Nanobody substitutions against the peptide chaperone PqqD

An arginine on a helix of PqqD, the pyrroloquinoline quinone biosynthesis peptide chaperone from Actinomycetes, offers a nanobody both a positive charge and a long stem to pack against. Beside it lie hydrophobic side chains and an exposed strand edge. All structures and effects described here come from computation, and none has been confirmed by experiment.

Target sequence: MVSQASVPRLRPGVRLTRDPARGELALLPEGVVVLNDTAAAVLARCDGASTVAEIVARLAAEYDDVCAADVTELLDRLARRRVVALDG

Starting nanobody: QVQLVESGGGLVQAGGSLRLSCAASGFTIRYSDSHWYRQAPGKEREWVAAIIGESGTTHYADSVKGRFTISRDNAKNTVYLQMNSLKPEDTAVYYCNVWEPIARGVEIQYWGQGTQVTVSA

Backbone model:
């Protein structure tokens, strides 16, 4: 279960990129995740050193609709799909 | 863990039929867009058919229209491709491809391993 104290990181082999036709992507060893701009910004800060709370605080300065509940739910779903790993 | 497992391929004579299955685990296919693709040796991967979202609306490539039917059984979490009136030109590895919605504007694409279909004259 993801909380604001969780410390997310991208799993090994996951790479973020921008595709002209499809927009923001997370490339997986065996697949692809299509991301909206906010989701891409969240994942870009999943460095294994920042808490969810810290990530939300930084993104709220750039995006009007960022909240901890949405980020937490996104990360929980992606962790269940082995895109991210979590501490806490 | 999410997994797509394809089955039902094989060797069949022209004019024959095969039914391919793509069994999904780790998510429900009910809300997903599910596709079949195929790739013949030395050719680019080609889209074949789709069953879209909860409504289950179907679409087909012109080359298979009238001969192939895509369907879905939500209780078995499985997508099917019924292939009738098979031709040597249908020989290919057939791949299941599913797009799972995770959140608004966020979705994950999955591929199966492929199943070989060989149609002999």
């Amino acid at each position: 279960m993801v909380s604001q104290a969780s410390v997310p990181r991208l799993r090994p082999g996951v790479r973020l990129t921008r595709d002209p036709a499809r927009g923001e992507l997370a490339l997986l060893p065996e697949g692809v995740v299509v991301l909206n701009d906010t989701a891409a910004a969240v994942l870009a800060r999943c460095d294994g050193a920042s808490t969810v709370a810290e990530i939300v605080a930084r993104l709220a300065a750039e995006y009007d609709d960022v909240c901890a509940a949405d980020v937490t739910e996104l990360l929980d779903r992606l962790a269940r799909r082995r895109v991210v790993a979590l501490d806490g | 863990q999410v997994q797509l497992v394809e089955s039902g391929g094989g060797l069949v004579q022209a004019g024959g039929s095969l039914r391919l299955s793509c069994a999904a685990s780790g998510f429900t296919i009910r809300y997903s867009d599910s596709h079949w693709y195929r790739q013949a040796p030395g050719k680019e991967r080609e889209w074949v058919a789709a069953i879209i979202g909860e409504s289950g609306t179907t679409h087909y490539a012109d080359s298979v229209k009238g001969r192939f039917t895509i369907s879905r059984d939500n209780a078995k979490n499985t997508v099917y491709l019924q292939m009738n009136s098979l031709k040597p030109e249908d020989t290919a590895v057939y791949y299941c491809n599913v797009w799972e919605p995770i959140a608004r504007g966020v979705e994950i694409q999955y591929w199966g391993q492929g199943t070989q279909v060989t149609v002999s004259a």

Numbering is sequential along each chain, with no antibody scheme. The nanobody initially docks through CDR3. Its G105, E107 and Q109 pair backbone to backbone with target N36, V34 and V32, while its E100 forms a salt bridge with the arginine, R81. Each mutant is built on and compared with the working design, the best so far.

The first mutant combines V106L, Q109L and Y110D in CDR3 and is predicted to be very harmful. No reliable pose emerges. Binder V106 had rested against target L35 and L74, where a longer leucine may crowd the paired backbones, though the other substitutions could also be responsible.

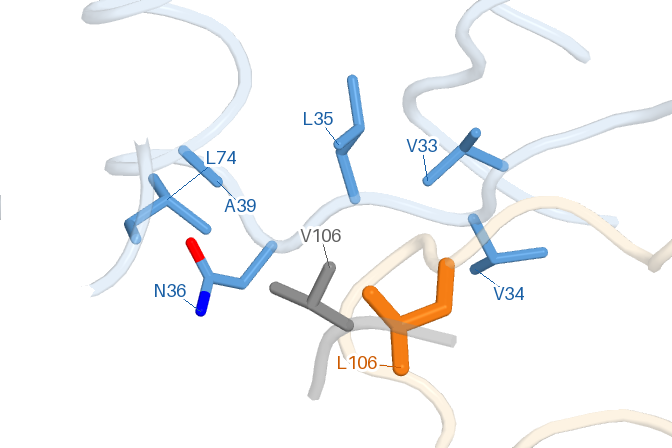
V106L overlaid on the earlier pose near target L35 and L74, with the old side chain gray, the new one orange and target residues blue. Throughout, dashed lines are the polar contacts of just the one model drawn; some don't hold up in repeat predictions, and the text doesn't count them.

With F27D in CDR1 and I102D and V106Y in CDR3, the modelled interface deteriorates sharply. The model cannot place this mutant with confidence. Binder I102 had packed against target R77 and R81. Aspartate complements their charge but offers little nonpolar surface, and tyrosine may be too bulky for the valine's place.

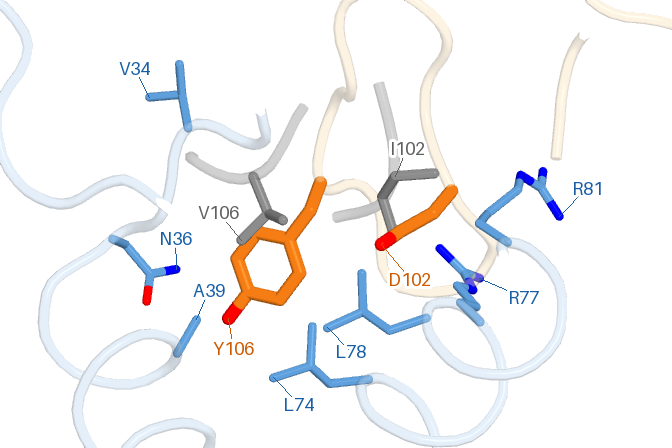
V106Y and I102D overlaid on the earlier pose near target L74, R77 and R81.

The CDR3 set W99M, E100S and E107Q outperforms the working design in silico. M99 gives up the tryptophan's contact with target V34, S100 replaces the salt bridge to R81 with a hydrogen bond, and Q107 keeps the backbone pairing. Binder Y110 now lies against target E30 and hydrogen bonds to R81, so the smaller serine may let it settle closer. Credit cannot be divided, and all three substitutions carry forward.

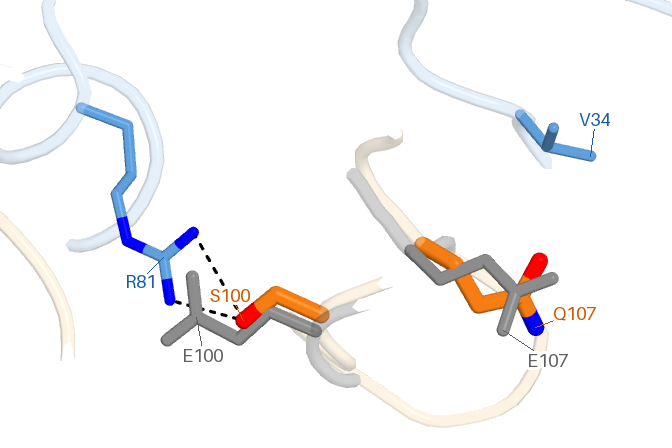
E107Q and E100S with target V34 and R81.

Q109E, alone in CDR3, is predicted to be very helpful. The glutamate retains the backbone bond to target V32 and adds a salt bridge to R22. Elsewhere, the backbone of binder P101 gains a hydrogen bond to R81, while I108 loses its packing there. Glutamate and glutamine have nearly the same shape, so the new charge probably explains the gain. E109 joins the working design.

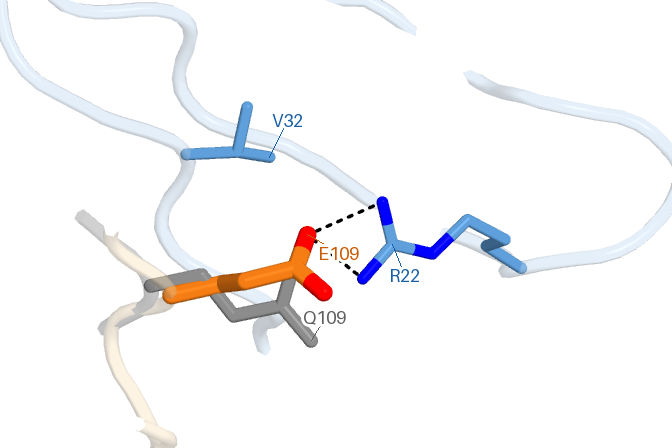
Q109E with target R22 and V32.

I102W, E109W and Y110N together are expected to hurt badly. The docking becomes uncertain. Tryptophan at 109 cannot form the salt bridge, and asparagine lacks the ring that Y110 laid against target E30. At 102, a large indole may not fit where isoleucine met target R77, L78 and R81.

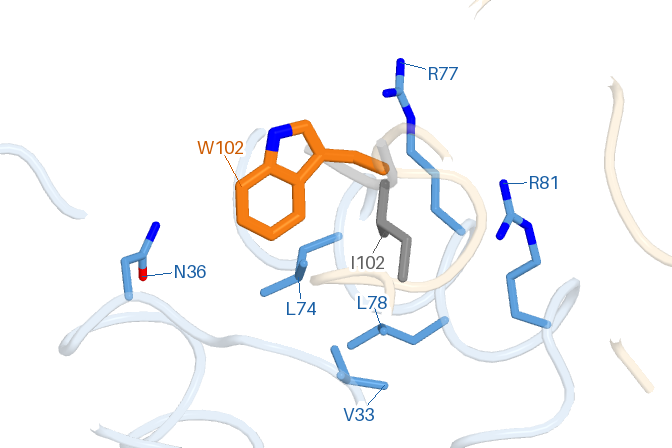
I102W overlaid on the earlier pose near target R77, L78 and R81.

A mutant carrying S100N, A103V and E109T is far less likely to bind, by the model. It has no dependable pose. Threonine generally suits strands but has no charge to offer target R22, a plausible cause. The changes at binder S100, which bonded to R81, and A103, which grazed L74 and R77, cannot be judged separately.

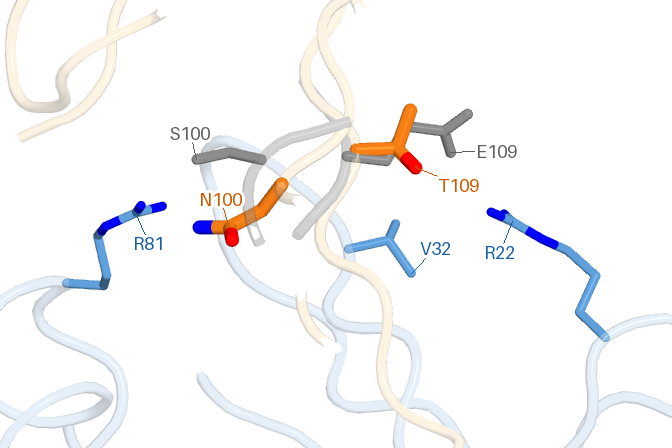
E109T and S100N overlaid on the earlier pose near target R22, V32 and R81.

The modelled interface improves with S32A in CDR1 plus A103V and R104P in CDR3. Valine at 103 packs against target L74, which alanine only brushed. P104 keeps the backbone hydrogen bond to N36 and may stiffen the turn, although P101 loses its bond to R81. Binder position 32 has no consistent target contact before or after. All three are kept, with their separate effects unknown. A103V evidently need not spoil the pose, which shifts suspicion in the previous mutant toward its companions.

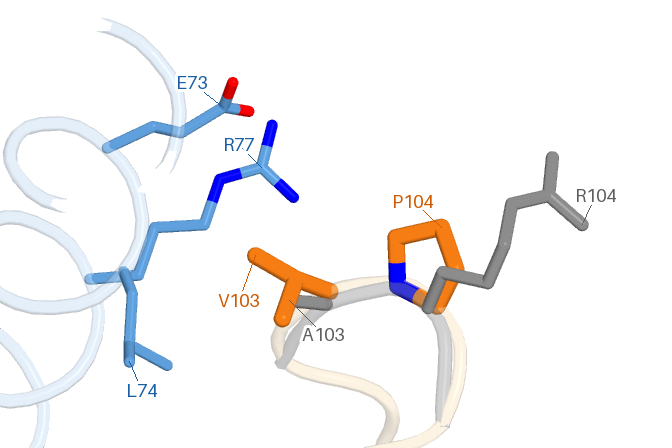
A103V and R104P with target E73, L74 and R77.

F27R, V106A and E109M underperform by a wide margin in silico. No convincing complex forms. Binder F27 packs against target R81 in the working design, so arginine here could bring like charges together. Alanine would fill less space beside L35 and L74, and methionine cannot pair ionically with R22.

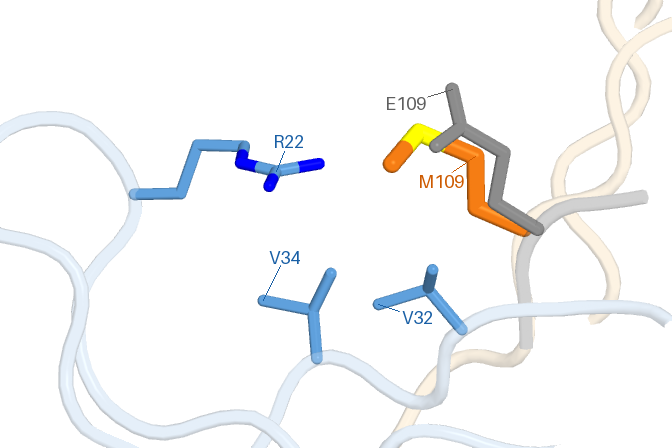
E109M with target R22, V32 and V34.

Next come P101L, I102V and I108V in CDR3, predicted to be strongly harmful. The mutant still docks, and L101 gains a backbone hydrogen bond to target R81. V102 keeps its contacts with R77 and L78, and V108 with V33, but neither packs against R81 as both isoleucines do in the working design. Binder P104 also loses its bond to N36. One carbon less at each position may leave the arginine's stem poorly covered, though removing the proline could also reshape the loop.

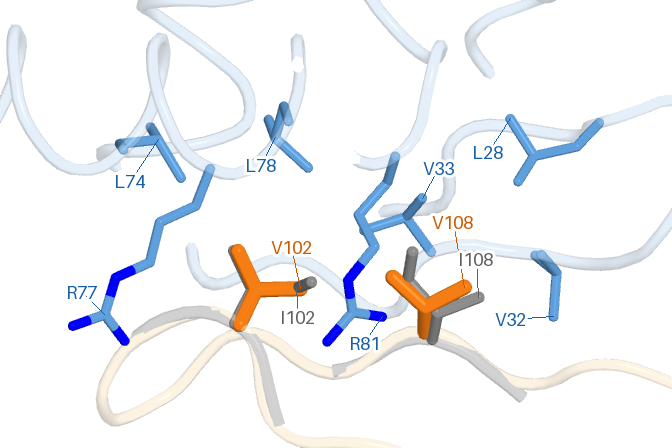
I102V and I108V with target V33, R77, L78 and R81.

Combining F27E, G105L and V106L makes the modelled interface much worse. The nanobody's position is unresolved. Glutamate might attract target R81 but sacrifices the phenyl ring's packing. The two leucines add bulk where binder G105 pairs with N36 and V106 meets L35 and L74, possibly forcing the chains apart.

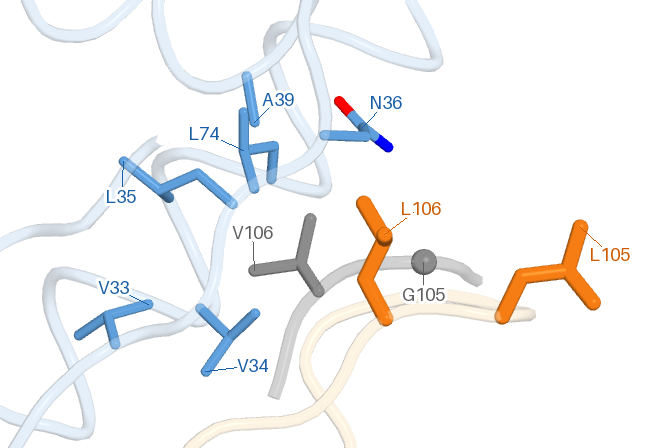
V106L and G105L overlaid on the earlier pose near target L35, N36 and L74.

V106L with I108Y and Y110A is expected to hurt greatly. There is no trustworthy pose to inspect. Tyrosine may overfill the space binder I108 occupies between target V33 and R81, while alanine cannot reproduce Y110's contacts with E30 and R81. Leucine at 106 has now fared poorly in three combinations, which is suggestive without isolating it.

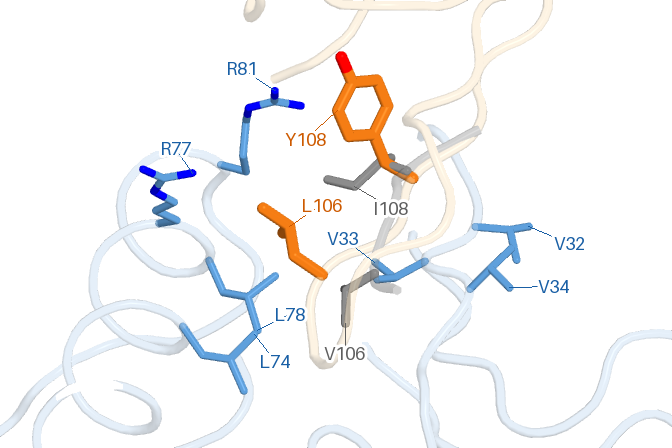
V106L and I108Y overlaid on the earlier pose near target V33, L74 and R81.

S55G in CDR2, with S100E and Q107P in CDR3, leaves the nanobody much less likely to bind, by the model. Its placement is unreliable. Proline lacks the amide hydrogen used in strand pairing, so it may disrupt the link between binder 107 and target V34. E100 was compatible with docking in the starting design, and S55 had no steady contact to lose.

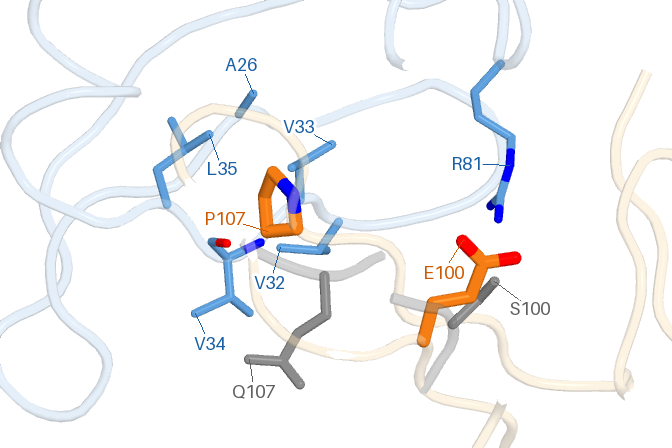
Q107P and S100E overlaid on the earlier pose near target V34 and R81.

For S100Y, G105D and I108E, the prediction is a large deterioration. A pose survives, with E108 packing against target R81 and forming a salt bridge. However, E108 no longer packs on V33, Y100 has no stable contact, and D105 loses the backbone bond to N36. Binder F27 and I102 also lose their packing on R81. One new ion pair apparently cannot repay these losses.

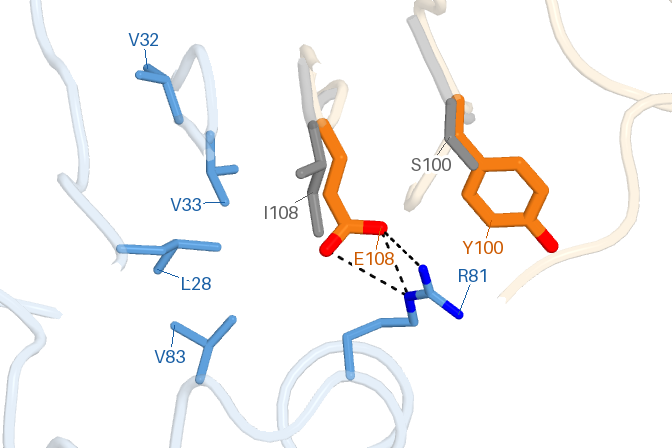
I108E and S100Y with target V33, R81 and V83.

F27G, G105N and E109D fall far behind the working design in silico. The model finds no secure docking. Aspartate preserves the charge at 109 but may be too short to reach target R22 well. Removing the ring at 27 and adding a side chain at 105 are equally credible causes.

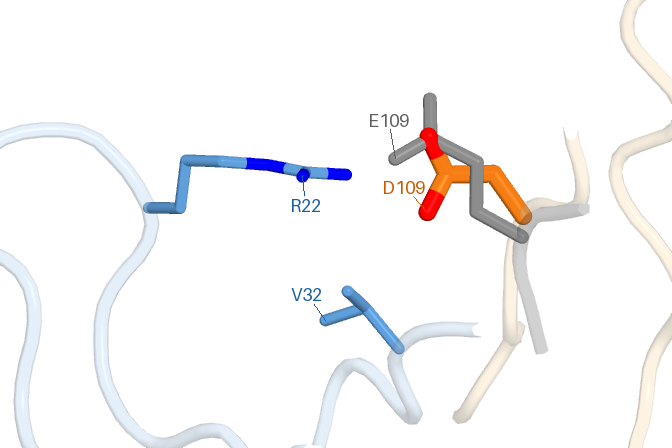
E109D overlaid on the earlier pose near target R22 and V32.

The combination F27L, P101G and V106T is predicted to do substantial harm. It yields no clear pose. Threonine matches valine's shape but would put a hydroxyl against target L35 and L74. Glycine may loosen CDR3, and leucine lacks the flat face that binder F27 presents to R81.

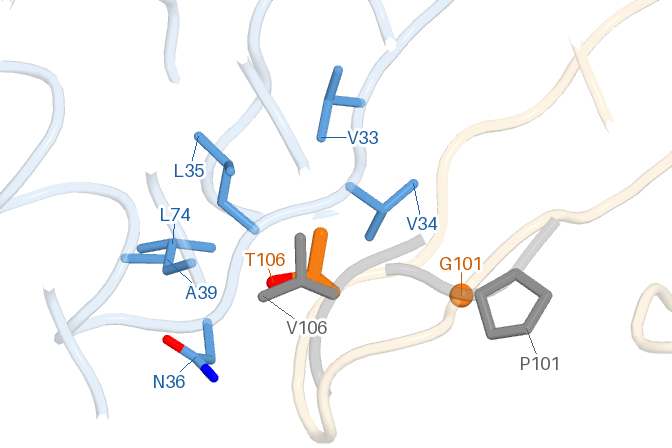
V106T and P101G overlaid on the earlier pose near target L35 and L74.

Under S100E, I102Y and I108E, the modelled interface deteriorates severely. The binding geometry is uncertain despite two added acids near target R81. Both isoleucines that flanked that arginine are gone, suggesting again that opposite charge is no substitute for fitted nonpolar packing.

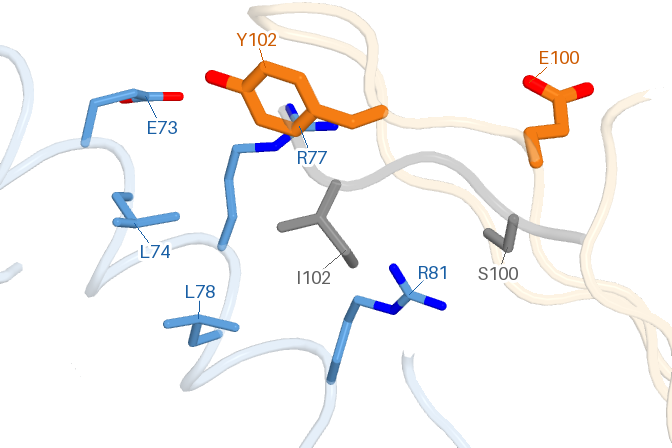
I102Y and S100E with target R77, L78 and R81.

S100R, V103G and I108S are expected to hurt considerably. No well-defined complex results. Arginine at binder 100 may repel target R81, while glycine and serine remove the nonpolar groups that met L74 and V33.

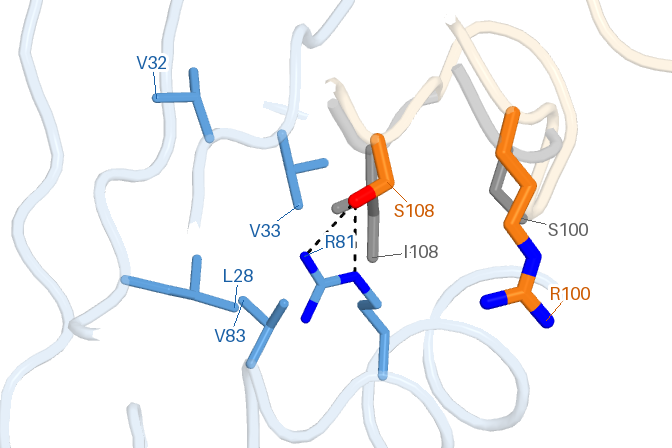
I108S and S100R with target V33, R81 and V83.

The best design overall carries S32A, W99M, E100S, A103V, R104P, E107Q and Q109E. It far outperforms the starting nanobody in silico, and its interface is predicted with confidence.

Final nanobody: QVQLVESGGGLVQAGGSLRLSCAASGFTIRYADSHWYRQAPGKEREWVAAIIGESGTTHYADSVKGRFTISRDNAKNTVYLQMNSLKPEDTAVYYCNVMSPIVPGVQIEYWGQGTQVTVSA

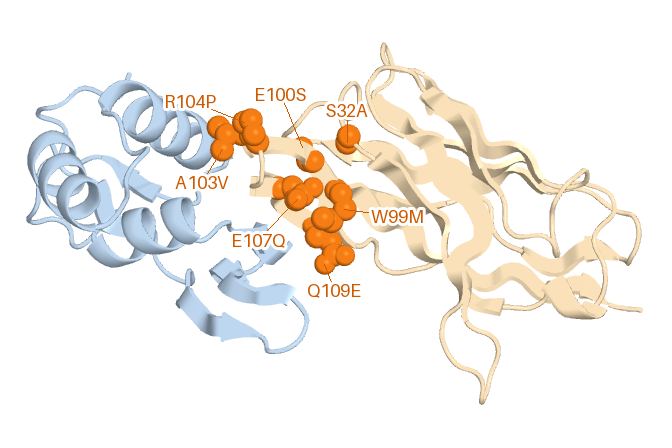
The final complex, with the target pale blue, the binder pale orange and side chains that differ from the start shown as orange spheres.

The predictions favor a CDR3 that pairs along the target's strand edge, with binder G105, Q107 and E109 meeting N36, V34 and V32. Glutamate at 109, opposite target R22, has the clearest support because it was tested alone. Evidence from combined substitutions favors valines at 103 and 106 against target L74, with V106 also meeting L35, and proline at 104 fits the turn. Around target R81, the model prefers isoleucines at 102 and 108, an aromatic F27, and hydrogen bonds from S100 and Y110. It disfavors sets that add a side chain at 105, place proline at 107, resize the fitted hydrophobic residues at 102, 106 and 108, or trade their packing for charge.